Researcher: The target is an HTH marR-type domain-containing protein from Bacteroidota.

Target sequence: MISDELLFLVNLNKLQSVIARKFDSLSAHGLGLNDFVILYILSSSSESKMRRIDLAEKIGLTASGVTRLLNPLEKIGLVAREANERDARVSYVVITPNGQKIFEEAKRSAEHITKEILSSRKSKSLKTVNEFLFDLGGNIQ

Starting minibinder: GEEEEEEFYENFEYYKDMFSDFALDFFSDYLPGDKFDAFDEWFKKADKKAFYKLEKEFDAGFNSLPEDERGAFAEELYELFAAQ

Predicted complex (target, then binder):
């Protein structure tokens, strides 16, 4: 028998897989869940751009993870590279106009999926759960 | 593993600019200019095996380090890769 604490982490790992499968319908927009989260973060940034290292940190991805996710998005034109004209050491990922359009379309699908997952919950407890997740570092700032 | 490494090699031309931009953004925050310039030159000369090895060092270290330890990590990578 494992501790309740370890069982909780095992259950979170399984829940991640279950949620990812429910979001498979985002593939109709050419997106996986992490692709959607990248476009969301870029769309929400103050200039619609972010350095790759800052993006990786915000999502909790490794260097290889963010590299693997961004390359296909750039290749299909949803994000682009923008160099800082005054400092060649600084390079940004920007969401393109087409990326923004696809994000807006995918957002409606994502909200529908979320309502299906959570619609039967009377979620005063959702705030408490989110606070616990934030304490564990599971927040996107 | 071997599948991840081989996938990297097969797609190196697509990944190298994305990863080097990531890495140089990190080094610009944490290395002095002369060491940053040396690493920038290293990226122009490094082969796919060296790139993969550096990416694995980032995967092992980057996400688990508190902010105040990142400078030391950057100096360690400089010594391992670009100071040679």
């Amino acid at each position: 028998m494992i501790s309740d604490e370890l069982l909780f982490l095992v259950n979170l790992n399984k829940l991640q897989s279950v949620i990812a499968r429910k979001f498979d319908s985002l593939s109709a927009h050419g997106l996986g869940l992490n692709d959607f989260v990248i476009l969301y973060i870029l769309s929400s940034s103050s200039e619609s751009k972010m350095r790759r290292i800052d993006l990786a940190e915000k999502i909790g991805l490794t260097a290889s993870g963010v590299t693997r996710l961004l390359n296909p998005l750039e290749k299909i034109g949803l994000v682009a590279r923008e160099a800082n004209e005054r400092d060649a050491r600084v390079s940004y990922v920007v969401i393109t106009p087409n990326g923004q359009k696809i994000f807006e379309e995918a957002k409606r699908s994502a909200e529908h999926i979320t309502k299906e997952i959570l619609s039967s919950r009377k979620s005063k407890s959702l705030k408490t759960v989110n606070e616990f997740l934030f304490d564990l570092g599971g927040n996107i700032q | 593993g071997e599948e991840e490494e081989e996938e990297f090699y097969e797609n190196f031309e697509y990944y190298k600019d994305m990863f080097s931009d990531f890495a140089l953004d990190f080094f610009s925050d944490y290395l002095p200019g002369d060491k940053f310039d040396a690493f920038d030159e290293w990226f122009k000369k490094a082969d796919k095996k060296a790139f993969y090895k550096l990416e694995k060092e980032f995967d092992a270290g980057f996400n688990s380090l508190p902010e105040d330890e990142r400078g030391a990590f950057a100096e360690e990578l400089y010594e391992l890769f670009a100071a040679q």

Modeller: All the complexes here are computed models, and the binding outcomes are predictions drawn from them rather than measurements.

Researcher: What does E55Y, in the binder's helix 3, do?

Modeller: It is predicted to be deleterious. E55 rests against target S64 and forms a salt bridge with target R68, whereas the tyrosine variant cannot be placed reliably. Losing the charge pair probably matters, and E55 stays.

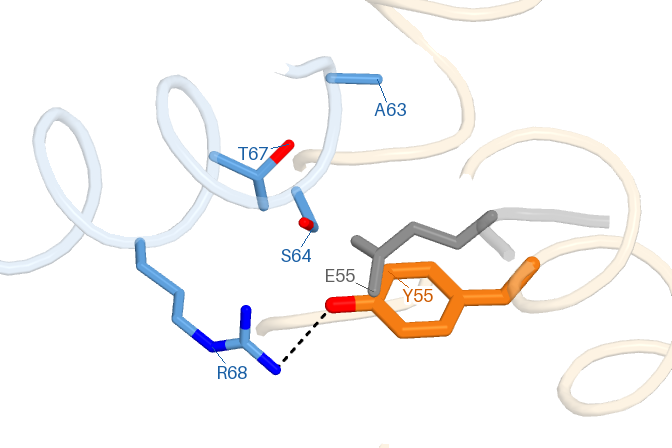
E55Y near target A63, S64, T67 and R68, with the old side chain gray, the new one orange and target residues blue. These views use one predicted model apiece and draw its polar contacts as dashes; the text goes by what most predictions agree on, which may be fewer bonds.

Researcher: And F36L, in helix 2?

Modeller: Predicted affinity is much higher, so this variant becomes the parent, the base for further edits. Both side chains lie against target R89, but the smaller leucine may let the binder settle differently. Binder D17 gains a salt bridge to target R81 and binder F19 meets target S64, although binder E7 loses target R68.

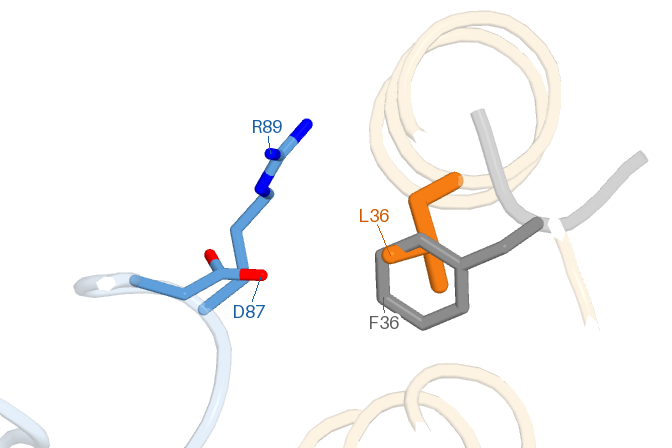
F36L beside target D87 and R89.

Researcher: What about L36K at the same position?

Modeller: That is predicted to be severely damaging, so leucine stays. No dependable binding arrangement emerges, plausibly because a positive charge replaces nonpolar packing beside the positive target R89.

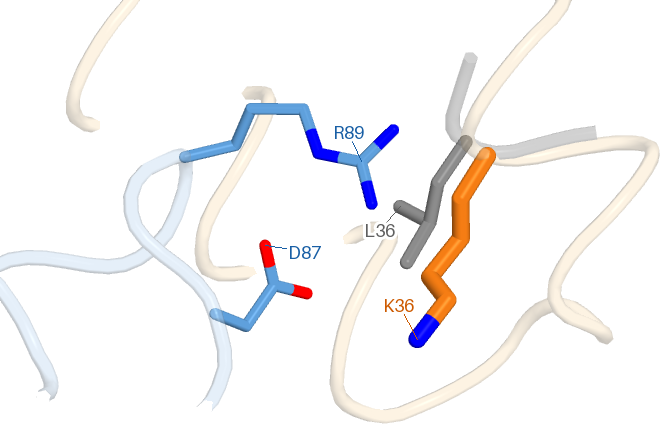
L36K overlaid on the parent's pose, with target D87 and R89.

Researcher: How does S28W, in helix 1, fare?

Modeller: It is predicted to be neutral and is not kept. Serine only grazes target R51 and V90. Tryptophan lies against target D87 and V90 and hydrogen-bonds to that aspartate, yet the added contact brings no evident benefit.

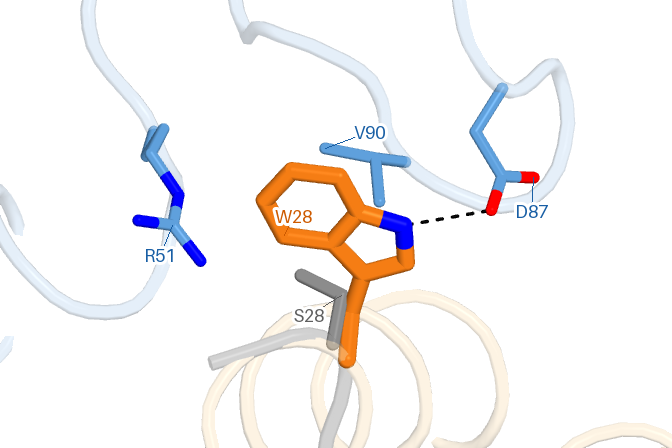
S28W with target R51, D87 and V90.

Researcher: And Y14E, earlier in that helix?

Modeller: The modelled interface improves, and E14 joins the parent. Tyrosine contacts target N71 and K75 and hydrogen-bonds to target E74. Glutamate trades these for a salt bridge to target K75, suggesting that this spot favors a complementary charge over a ring.

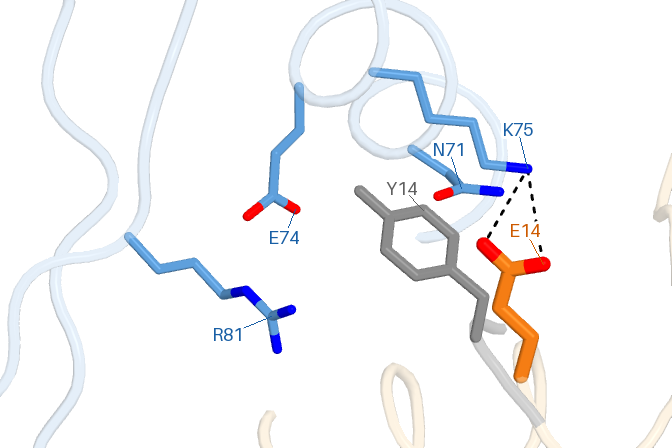
Y14E near target N71, E74, K75 and R81.

Researcher: What happens with D17W, a turn further along?

Modeller: It is predicted to be tolerated, without gain, so D17 stays. Aspartate only brushes target R81 here, and tryptophan finds no lasting partner. A new salt bridge between binder D21 and target R52 makes no net difference.

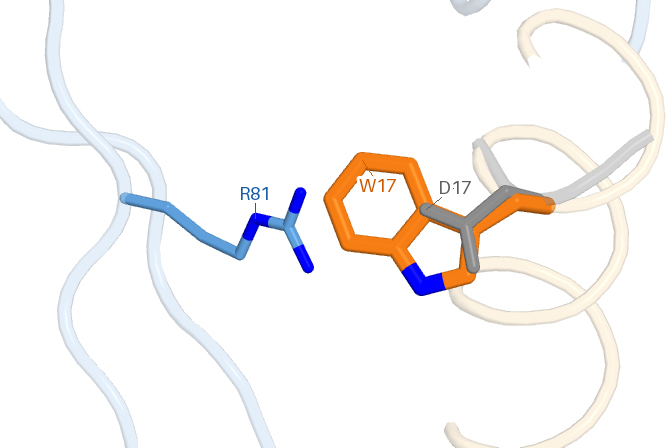
D17W beside target R81.

Researcher: How about L54F and F62V together, in helix 3?

Modeller: The pair is predicted to be advantageous, and both are carried forward. Binder position 54 has no persistent target contact either way. Binder F62 covers target I53, A56 and E57, while valine just skims target I53 and A63. Meanwhile, binder M18 gains packing against target T67 and L70. These shifts do not clearly explain the gain, and neither edit can be credited alone.

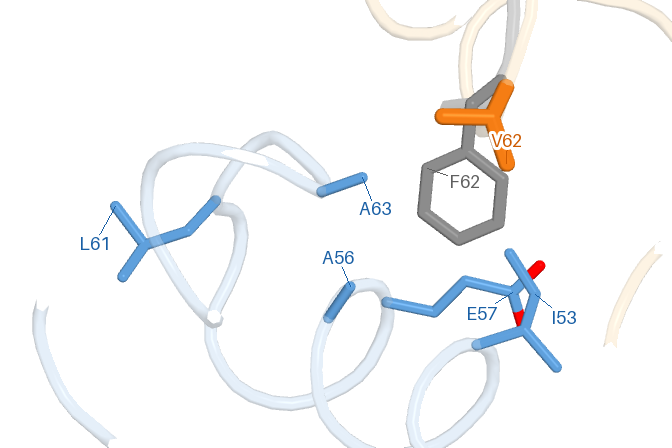
F62V with target I53, A56, E57, L61 and A63.

Researcher: And M18Y with D25N, both in helix 1?

Modeller: They are predicted to destabilize the complex greatly and are dropped. In the parent, M18 nestles among target T67, L70, N71, E74 and R81, while binder D25 pairs with target R51 and hydrogen-bonds to the backbone of target S91. The variant has no convincing placement. Added bulk, lost charge or both could be responsible.

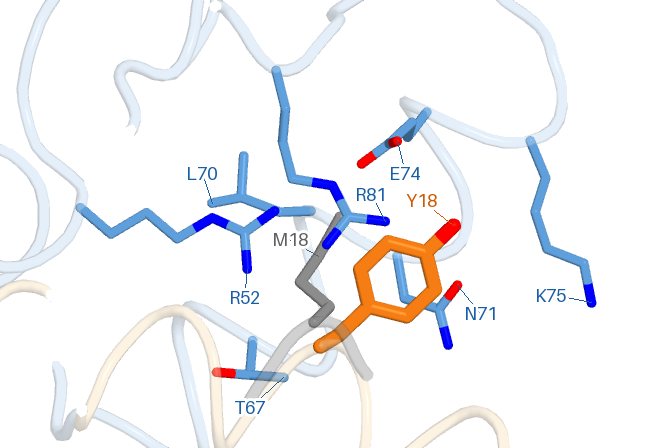
M18Y amid target T67, L70, N71, E74 and R81.

Researcher: What about M18V combined with R70L, in helix 4?

Modeller: Predicted affinity is lower, and the parent stands. Of methionine's partners, valine keeps only target T67, and leucine gives up binder R70's salt bridge to target E57. Either loss might account for the decline.

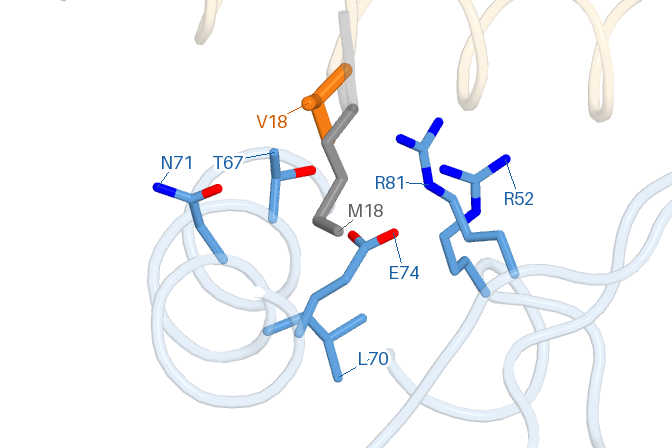
M18V near target T67, L70, N71, E74 and R81.

Researcher: What does L80R, also in helix 4, do?

Modeller: It is predicted to be deleterious and is set aside. Neither residue steadily touches the target, and binder N63 merely swaps a hydrogen bond to target L61 for contact with target T62. The contacts explain little; leucine may support the binder's own fold.

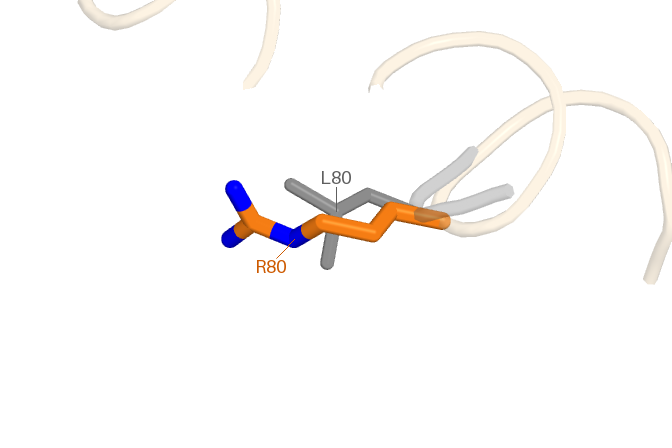
L80R, with no target residue close enough to draw.

Researcher: Back in helix 1, how does S28I fare?

Modeller: The modelled interface deteriorates, so serine stays. In this parent, S28 hydrogen-bonds to target R51 and touches target R89. Isoleucine spreads over target D87, R89 and V90 but loses the hydrogen bond. As with tryptophan, extra packing here seems to earn nothing.

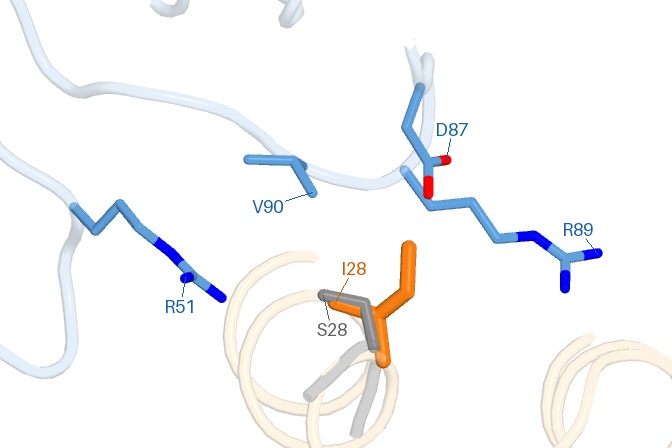
S28I with target R51, D87, R89 and V90.

Researcher: And D25Y on its own?

Modeller: Predicted affinity is far lower, and the edit is rejected. The variant has no well-defined docking. A bulky, neutral ring cannot reproduce aspartate's salt bridge to target R51 and may crowd target V90 and S91.

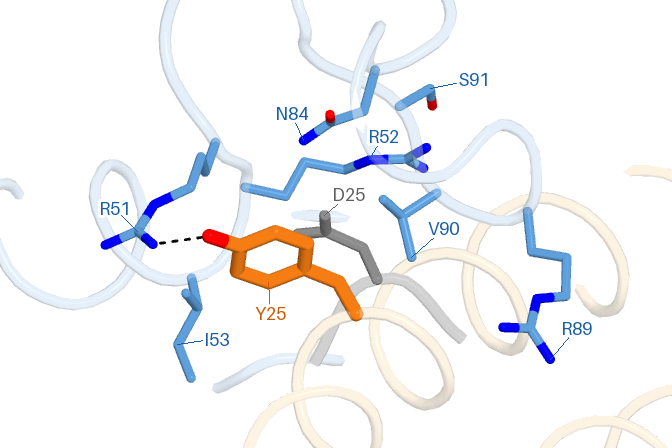
D25Y near target R51, R52, V90 and S91.

Researcher: What about E55N, in helix 3?

Modeller: It is predicted to be highly damaging, so E55 remains. Asparagine hydrogen-bonds to target S64 but forfeits the salt bridge to target R68, and binder Y15 slips from target T67 and R68 toward N71. Together with E55Y, this suggests that the negative charge matters.

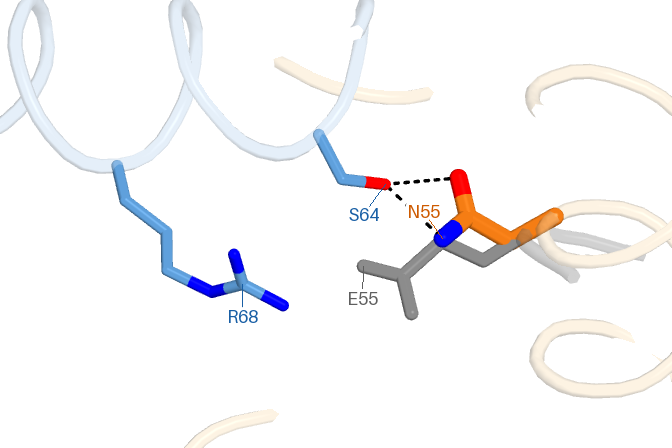
E55N beside target S64 and R68.

Researcher: How does M18N do alone?

Modeller: It is predicted to be beneficial and enters the parent. Methionine's broad packing gives way to hydrogen bonds with target N71 and R81, so a compact amide appears to suit this largely polar patch. Binder D21 replaces D17 in pairing with target R81, and binder F22 regains target V66.

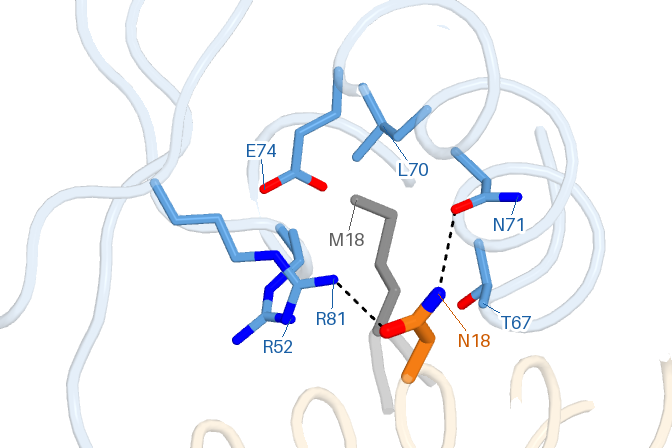
M18N amid target T67, L70, N71, E74 and R81.

Researcher: And D59M, in helix 3?

Modeller: The modelled interface deteriorates sharply, and D59 is retained. Aspartate hydrogen-bonds to the backbone of target A63 and S64 and to that serine's side chain, probably capping the start of a target helix. Methionine cannot do the same, and the variant's placement is uncertain.

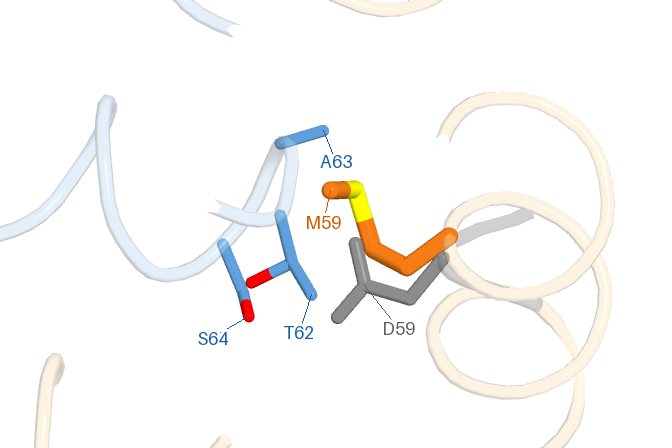
D59M overlaid on the parent's pose, with target T62, A63 and S64.

Researcher: What does D25Q do in helix 1?

Modeller: It is predicted to be strongly deleterious and is not adopted. Glutamine hydrogen-bonds to the backbone of target R52 and S91 but loses aspartate's hold on target R51, while binder N18 loses target N71. Neutral hydrogen bonds apparently cannot replace the salt bridge.

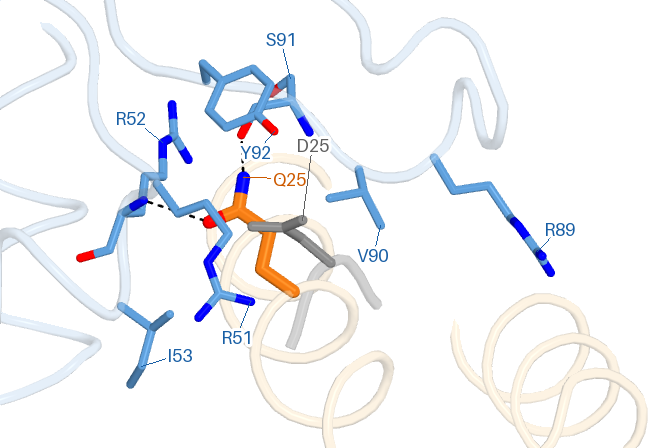
D25Q with target R51, R52, V90 and S91.

Researcher: And D25I?

Modeller: Predicted affinity is again much lower, leaving the parent unchanged. No trustworthy complex emerges, presumably because isoleucine offers neither a charge for target R51 nor a side-chain hydrogen bond for target S91.

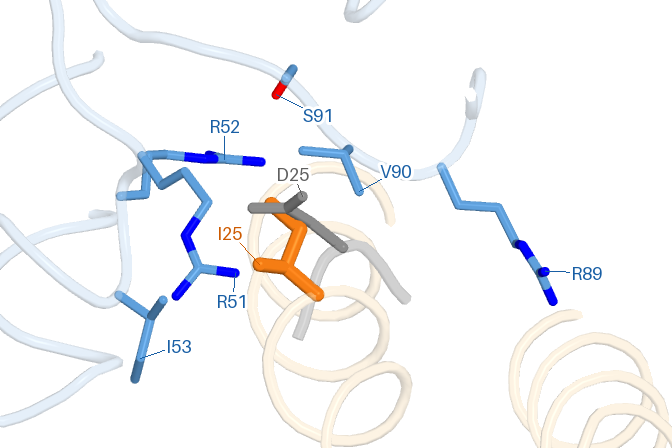
D25I near target R51, R52, V90 and S91.

Researcher: Which design ranks best overall?

Modeller: The one carrying Y14E, M18N, F36L, L54F and F62V. Its predicted affinity is far higher than the start's, and its interface is modelled with confidence.

Its sequence: GEEEEEEFYENFEEYKDNFSDFALDFFSDYLPGDKLDAFDEWFKKADKKAFYKFEKEFDAGVNSLPEDERGAFAEELYELFAAQ

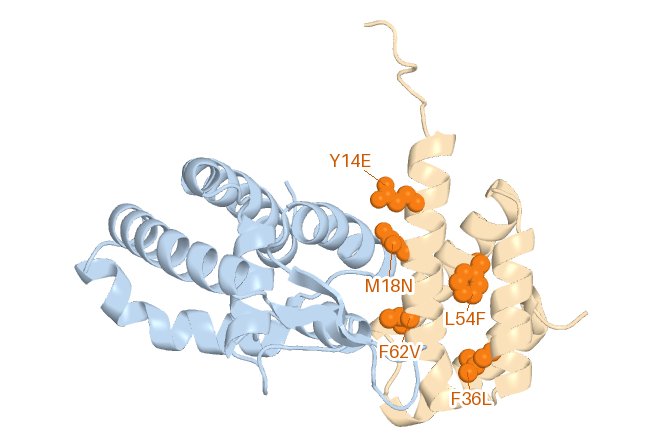
The whole final complex, with the target pale blue, the binder pale orange and side chains that differ from the start as orange spheres.

Researcher: What does this target want from a binder?

Modeller: The predictions favor acidic side chains around a nonpolar center. The clearest preferences are binder D25 for target R51 and S91, binder E55 for target R68, and binder D59 for the backbone of target A63 and S64. They also favor glutamate at binder position 14 facing target K75, asparagine at 18 for target N71 and R81, leucine at 36 against target R89, and binder F54 and V62 as a pair.

In the modelled center, binder Y15, F19, F22, F26 and F58 cover the surface around target I53, A63 and T67. Binder D21, D29, D37 and R70 add salt bridges, though no variant isolates any residue in either group.

The predictions argue against removing the acids at binder positions 25, 55 and 59, or placing a positive charge at 36 or 80. Extra bulk at 17 or 28 is neutral at best.